# Minibinder mutations against Holliday junction resolvase

Target, Holliday junction resolvase: MSMPNQYLDMSNKILNNKITIEMDGVPPPEIRGNSRSHYKITRHINRKRREAAKYLAMDTIHETGIQSLKPRVIVHYHFYNTREIDLDNLIIGMKSSLDGIVDSGLIEDDAPSKVKLEAEFSLCKKNEKKTLITVSEI

Starting minibinder: SEAAEFRRLYRIVGREPVHARRAIFAALWVPVADDIGTFTPEEIRALTALLRQALRDSDPEVRDFARDILGIVRASQ

Here is the predicted structure of the unmutated complex.
């Protein structure tokens, strides 16, 4: 493991830009991979979550001054929930949010040549339920 | 308490640039959609006041989020 220190931090800052977007809770049941919800309901939820992710990403772009990140990027999802949910089902529920991040201009597109997806899960208390979306240059 | 945060936003959101106002109401949509049943009457009152102000926002996206969130609040009551 290489030692991180302040002297190397400046070059990593230039080459390893990243941003983190926080969304409350995890993808709701209607949009998960195992959903049996009516398509009209699922479509509305996905549309609103796409818009929410877009505007959260745009606000973060303004706050950090990072207009976009150069491909290839890692998009990392950290899910916090009171009960375990299969990670693949949660990842499917993030498709609309990733589309919103692309809509914001933060990343070019979500093609496999441009994006590597990663995910992890932590148990938490009810008031700590969230999804952290970290986008970083490789 | 979320009520204090809603009251704070009520006082300041009108002075924020459009990208921040959009982000604020976009961020509010998510927890309201998921957790509205757990909000106290005080939180509902403060949230409703904030949303009614947002219905008069100059930006159509802010108004659209406000309309959608208010619909969720009213359906829960």
């Amino acid at each position: 493991m290489s030692m991180p220190n302040q002297y190397l931090d400046m070059s990593n800052k230039i080459l390893n830009n990243k941003i983190t977007i926080e969304m409350d809770g995890v993808p709701p049941p209607e949009i998960r991979g195992n959903s049996r919800s009516h398509y009209k309901i699922t479509r509305h939820i996905n549309r609103k979550r796409r818009e929410a992710a877009k505007y959260l990403a745009m606000d973060t772009i303004h706050e950090t001054g990072i207009q976009s990140l150069k491909p290839r990027v890692i998009v990392h999802y950290h899910f916090y929930n009171t009960r375990e949910i299969d990670l693949d089902n949660l990842i499917i529920g993030m498709k609309s949010s990733l589309d919103g991040i692309v809509d914001s201009g933060l990343i070019e597109d979500d093609a496999p040549s441009k994006v590597k997806l990663e995910a992890e899960f932590s148990l938490c208390k009810k008031n700590e339920k969230k999804t952290l979306i970290t986008v970083s240059e490789i | 308490s979320e009520a204090a945060e809603f009251r704070r936003l009520y006082r300041i959101v009108g002075r924020e640039p459009v990208h921040a106002r959009r982000a604020i109401f976009a961020a509010l949509w998510v927890p309201v959609a998921d957790d509205i049943g757990t909000f106290t009457p005080e939180e509902i009152r403060a949230l409703t006041a904030l949303l009614r102000q947002a219905l008069r926002d100059s930006d159509p996206e802010v108004r659209d989020f406000a309309r959608d969130i208010l619909g969720i609040v009213r359906a829960s009551q």

All structures and outcomes here were computed, so any statement about binding is a prediction, not a measurement.

## Contacts on binder helices 2 and 4

In round 1, the binder mutation His19→Val scored far below the starting design. His19, on helix 2, had rested against target His62, and with valine there the binder could not be placed reliably. A short, branched side chain probably could not reproduce the contact between two rings.

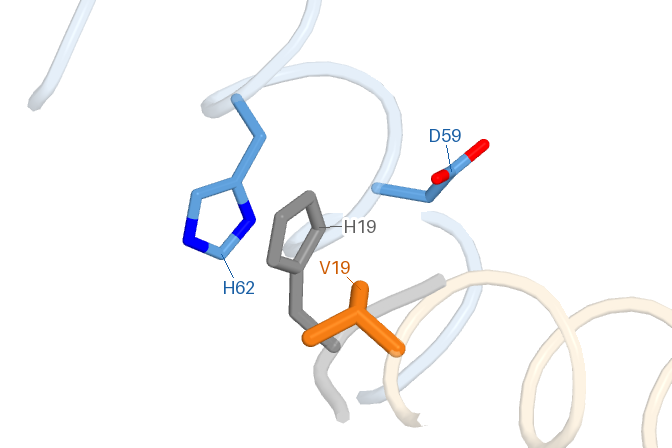
His19→Val, with the old side chain in gray, the new one in orange, and target Asp59 and His62 in blue. Throughout, dashed lines are the polar contacts of just the one model drawn; the text counts only contacts that most of the models share.

Round 2 tried Asp68→Tyr on helix 4 and scored below the start. The aspartate had lain against target Lys48, while the tyrosine variant had no dependable binding geometry. Trading a small acid for a large neutral ring may have been a poor match for that positively charged neighbor.

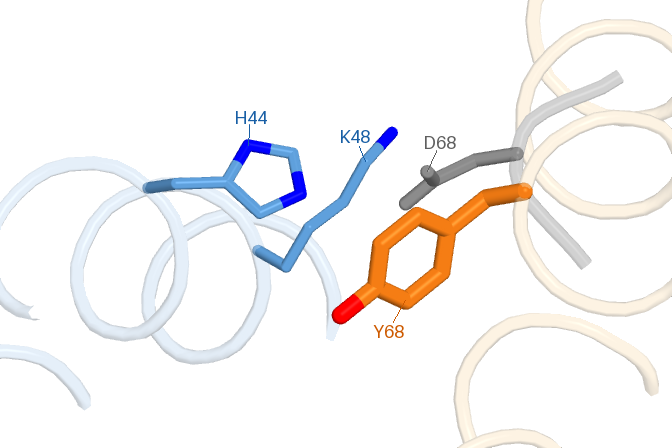
Asp68→Tyr beside target His44 and Lys48.

## Helix 2, from target Lys48 to Asp24

Trp29→Ser, in round 3, scored far above the start and became the running best. The tryptophan had covered target Ile45, Lys48 and Arg49, whereas serine only grazed Lys48. Elsewhere, binder His19 reached target Glu63, and binder Ala23 and Ala27 met target Leu56. Some contacts disappeared too, including the salt bridge from binder Asp64 to target Lys48. Removing the large ring may have let helix 2 settle differently, though the contacts alone did not explain so large a gain.

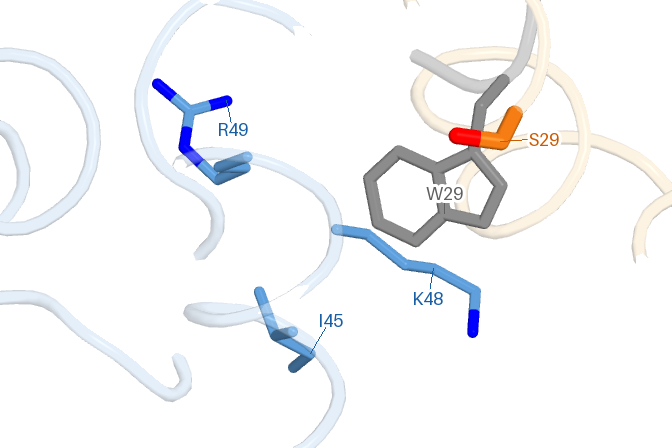
Trp29→Ser with target Ile45, Lys48 and Arg49.

At the same position, round 4's Ser29→Tyr scored far below the running best. Tyrosine leaned on target Lys48, but the binder shifted. Binder His19 lost target Glu63, Ala23 lost target Leu56, and Ala26 moved from target Tyr55 to Ala52. A new hydrogen bond from binder Glu2 to the backbone of target Met1 apparently did not compensate, and serine stayed.

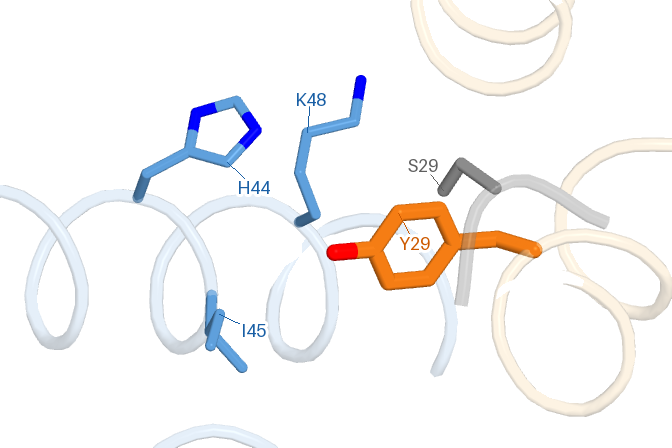
Ser29→Tyr near target His44, Ile45 and Lys48.

Round 5 made Ala27→Ile, which scored far below the running best. Both side chains touched target Leu56, but with isoleucine present, binder Ala23 came off that leucine and Pro31 came off target Asp24. Binder Asp34 picked up target Pro28, and Asp68 formed a salt bridge with target Lys48. The bulk that isoleucine carries close to the backbone may have pried neighboring parts of helix 2 away from the target.

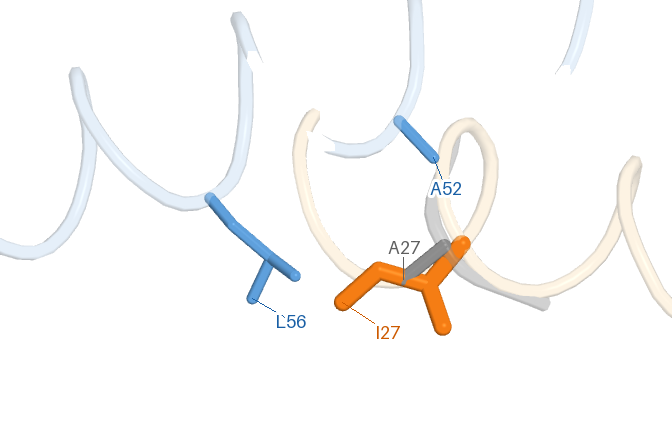
Ala27→Ile facing target Ala52 and Leu56.

With Pro31→Lys, round 6 scored above the running best and was carried forward. Proline had simply sat against target Asp24, a loop residue, and lysine formed a salt bridge with it. Charge pairing was the likeliest reason for the gain. Replacing proline, which cannot donate a backbone hydrogen bond, may also have suited the helix.

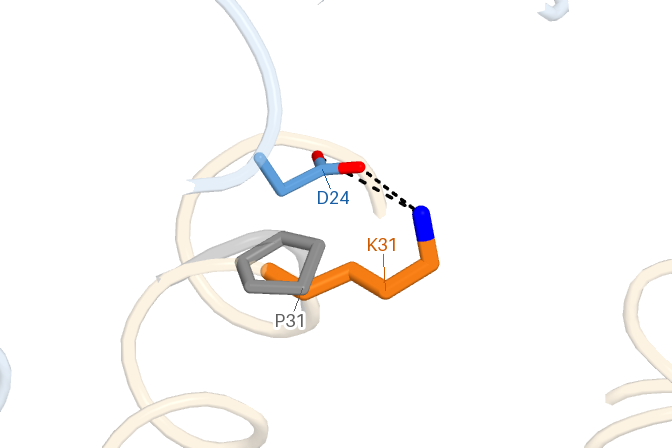
Pro31→Lys next to target Asp24.

Round 7 applied Ser29→Trp and scored above the running best, taking its place. Where serine had only brushed target Lys48, tryptophan lay against Lys48 and Arg49, whose long side chains offer a good surface for an aromatic ring. The binder shifted, bringing its Val30 onto target Met23 and Asp24, while Ala23 left target Tyr55 and Leu56, and Ala26 also left that tyrosine.

This reversed round 3, yet both steps were gains. The only difference in background was Lys31, which suggests that its salt bridge favored an orientation in which tryptophan was useful. A residue's value can depend on its neighbors.

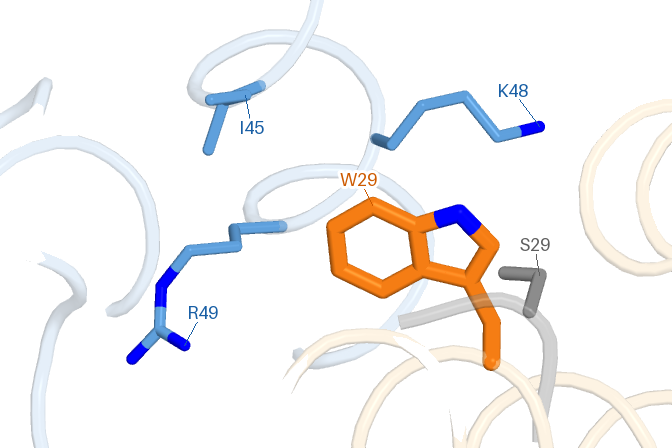
Ser29→Trp with target Ile45, Lys48 and Arg49.

## Helix 1 and the periphery

Glu2→Arg, in round 8, scored about level with the running best and was not kept. Neither residue made a lasting contact with the target from helix 1, which probably explains why reversing the charge mattered so little. Meanwhile, binder Asp68 exchanged a hydrogen bond to target His44 for a salt bridge with target Lys48.

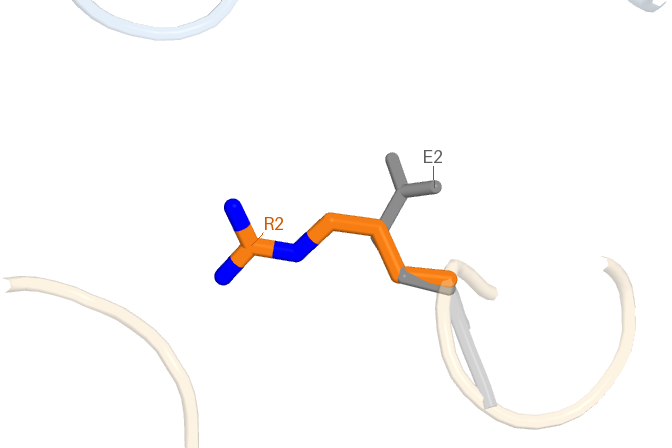
Glu2→Arg, with no target residue near enough to draw.

## The target-facing side of helix 2

Round 9 combined Ala20→Asn + Ala26→Trp and scored far below the running best. Binder Ala20 had only skimmed target Asp59, while Ala26 had fitted against target Ala52. The variant gave no trustworthy arrangement of the complex. Crowding by tryptophan in an alanine-sized space was a plausible cause, but the two mutations were not tested separately.

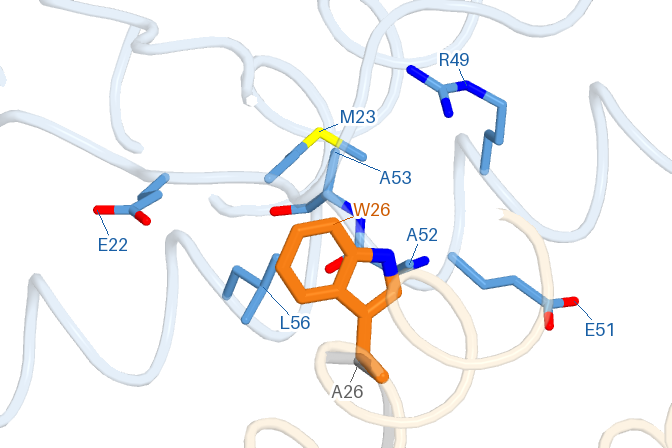
Ala26→Trp, with the variant laid onto the earlier design's pose among target residues including Met23, Arg49, Ala52 and Leu56.

In round 10, Lys31→Arg scored on a par with the running best, so lysine stayed. Arginine preserved both the packing and the salt bridge with target Asp24. A positive charge on a long side chain seemed to matter more than which group carried it.

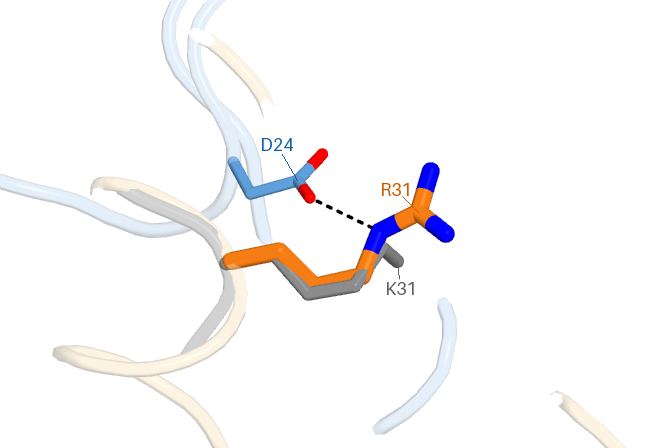
Lys31→Arg beside target Asp24.

Ala23→Phe scored far below the running best in round 11. Alanine had nestled against target Asp59, and phenylalanine, despite its larger surface, held no consistent contact with the target. The ring probably could not fit where the two helices had approached closely, and an aspartate makes a poor partner for a large hydrophobic group.

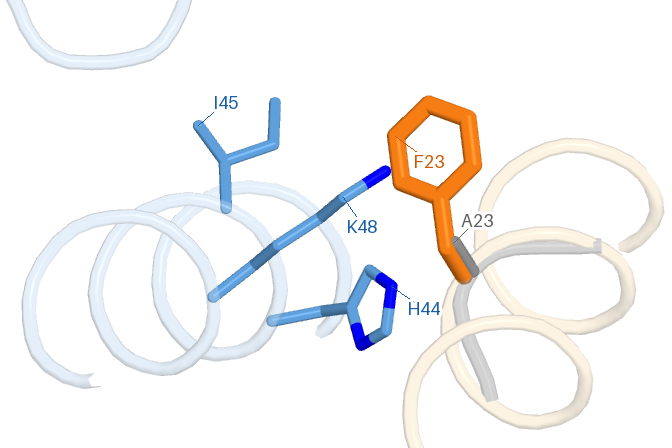
Ala23→Phe, with the old binder laid onto the new pose and target His44, Ile45 and Lys48 drawn.

## Acidic residues in and around helix 4

Round 12, Gln53→Ser + Asp68→Glu, scored about the same as the running best, and neither mutation was retained. Binder position 53, on helix 3, had no stable target contact before or after. Glu68 kept the aspartate's hydrogen bond to target His44 and its packing against target Lys48. Either acid appeared to serve here, unlike the tyrosine of round 2.

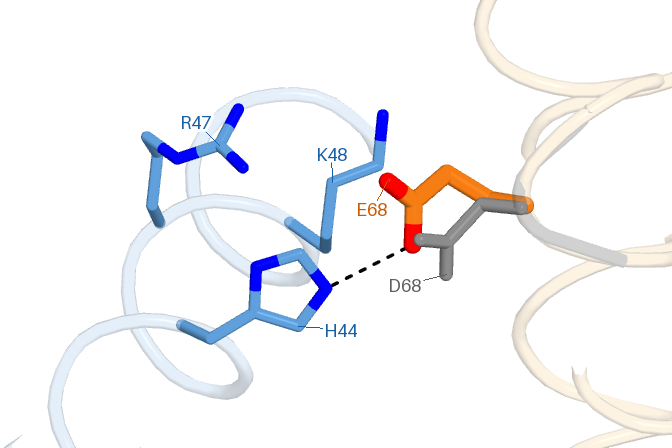
Asp68→Glu with target His44, Arg47 and Lys48.

The pair Asp35→Ser + Glu61→Val scored above the running best in round 13, and both were carried forward. Binder Glu61 had touched target Tyr55 while holding its negative charge near target Glu51. Valine kept the tyrosine contact without that repulsion. Position 35, on helix 2, had no regular target partner as either residue. Relief of the charge conflict at 61 was thus the more visible explanation, although no variant isolated it.

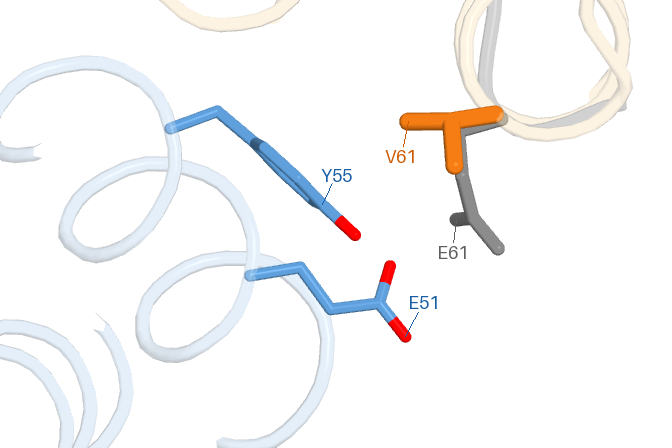
Glu61→Val near target Glu51 and Tyr55.

## Around target Tyr55, Ala52 and Asp24

Round 14 introduced Arg22→Tyr on helix 2 and scored below the running best. Both residues lay against target Tyr55. Binder Asp68 traded its hydrogen bond to target His44 for a salt bridge with target Lys48, but that same trade had been harmless in round 8. The contacts did not explain the drop, though a cation may suit the target's ring better than another ring does.

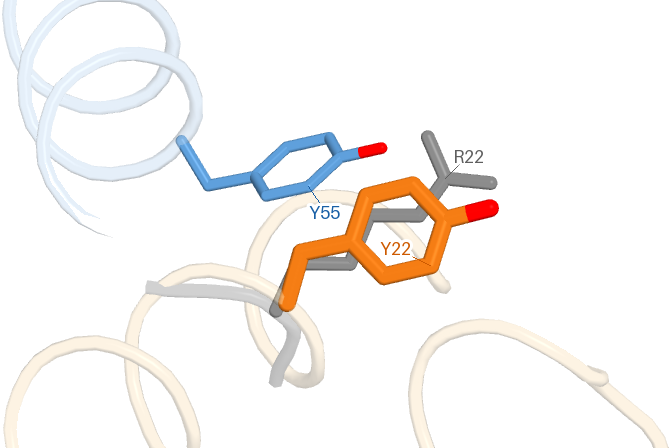
Arg22→Tyr against target Tyr55.

Ala27→Lys, in round 15, scored roughly even with the running best and was not adopted. Alanine had made only light contact with target Leu56, and lysine reached out to form a salt bridge with target Asp24. Binder Lys31 already paired with that aspartate, so another cation may have added little. The tolerance for lysine also suggested that isoleucine's problem in round 5 was shape more than size, although the backgrounds differed.

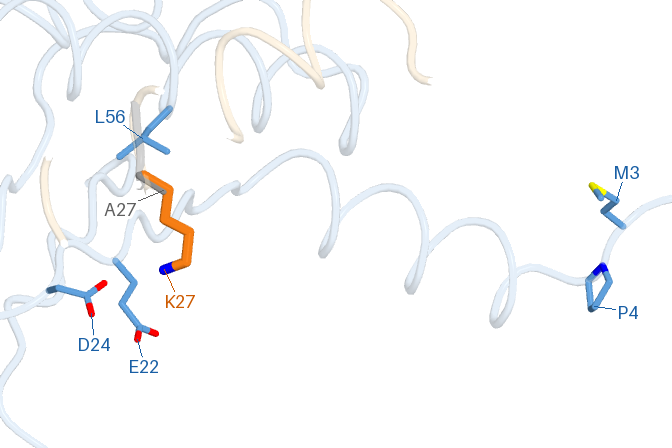
Ala27→Lys with target Met3, Pro4, Glu22, Asp24 and Leu56.

In round 16, Phe65→Leu on helix 4 scored below the running best. Phenylalanine had spread across target Lys48, Glu51, Ala52 and Tyr55, and leucine kept no firm contact with any of them. Binder Asp64 also lost its salt bridge to target Lys48, while Asp68 gained one and gave up its hydrogen bond to target His44. Hydrophobic character alone seemed insufficient without the ring's reach and flat face.

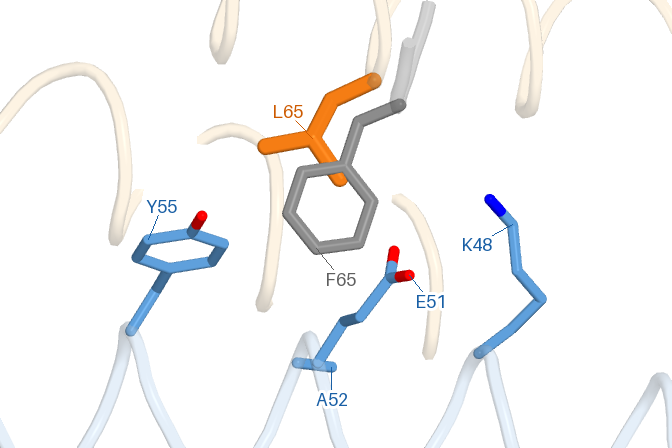
Phe65→Leu over target Lys48, Glu51, Ala52 and Tyr55.

Round 17's Val30→His scored about level with the running best, leaving valine in place. Histidine retained valine's contact with target Met23 but touched target Arg49 instead of Asp24. Binder Asp34 also gained packing against target Gly25 and a salt bridge with target Lys129. As in round 15, extra contacts did not guarantee a predicted benefit.

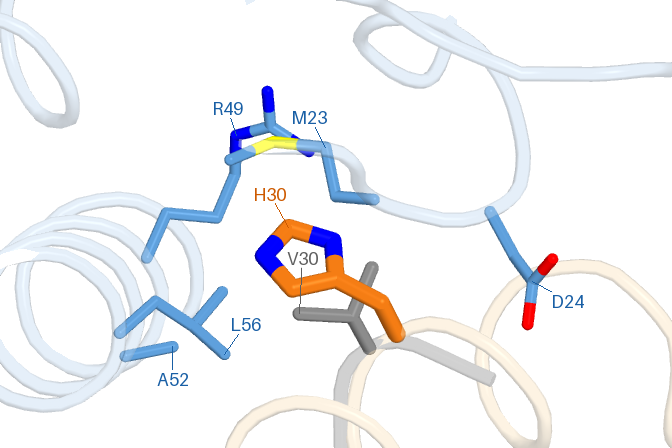
Val30→His among target Met23, Asp24, Arg49, Ala52 and Leu56.

Round 18 tested Ala26→Leu, which scored far below the running best. Alanine had been tucked against target Ala52 and Leu56, and with leucine no convincing placement of the binder emerged. This single mutation supported the reading of round 9 that position 26 had little room for more than a methyl group.

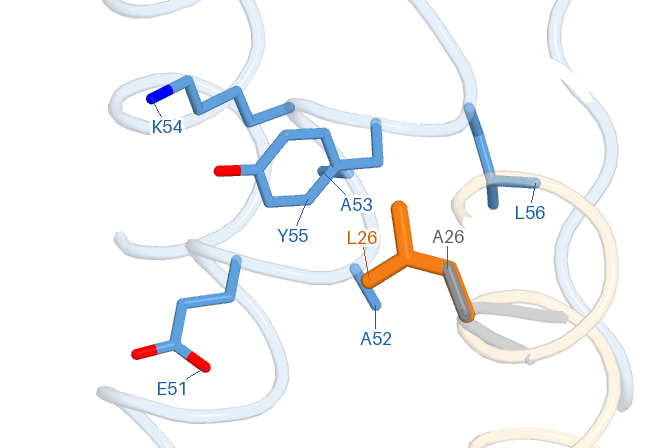
Ala26→Leu, with the variant laid onto the earlier design's pose beside target Glu51 through Leu56.

## What this target wants from a binder

The overall best was the round 13 design, which differed from the start by Pro31→Lys + Asp35→Ser + Glu61→Val. It scored far above the start, and its interface was predicted with confidence.

Best design: SEAAEFRRLYRIVGREPVHARRAIFAALWVKVADSIGTFTPEEIRALTALLRQALRDSDPVVRDFARDILGIVRASQ

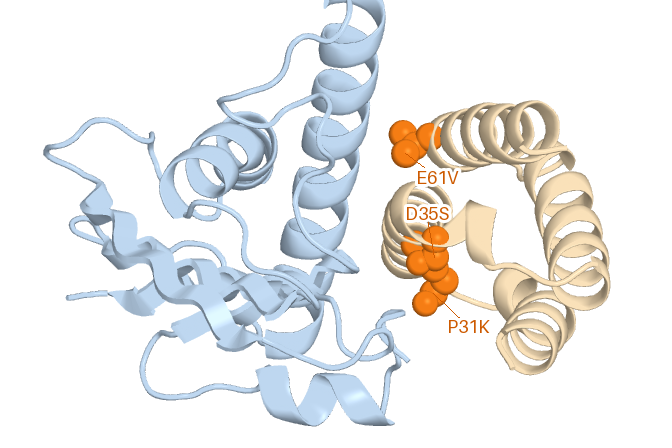
The whole final complex, with the target in pale blue, the binder in pale orange, and side chains that differ from the start as orange spheres.

The predictions favored binder helices 2 and 4 lying along the target's helical surface from His44 to Glu63, with helix 2 also reaching the loop at target Asp24. At the center they favored small residues: Ala23 against target Asp59, and Ala26 against target Ala52 and Leu56. Larger side chains carried the surrounding contacts, with His19 on target His62, Arg22 on target Tyr55, and the ring of Phe65 spanning target Lys48 to Tyr55. Trp29, on target Lys48 and Arg49, was preferred to serine only once Lys31 was present.

For charge, the predictions favored lysine or arginine at binder position 31 to pair with target Asp24, and either acid at 68 beside target His44 and Lys48. Binder Asp64 also paired with that lysine but was never varied. Neutral residues at 35 and 61 were favored together, with Val61 touching target Tyr55 without repelling target Glu51. Position 30 accepted valine or histidine.

The changes to avoid, on these predictions, were bulky residues at binder positions 23 and 26, isoleucine at 27, valine at 19, leucine at 65, and tyrosine at 22 or 68. Tyrosine at 29 was also strongly disfavored, though it was tried only alongside Pro31.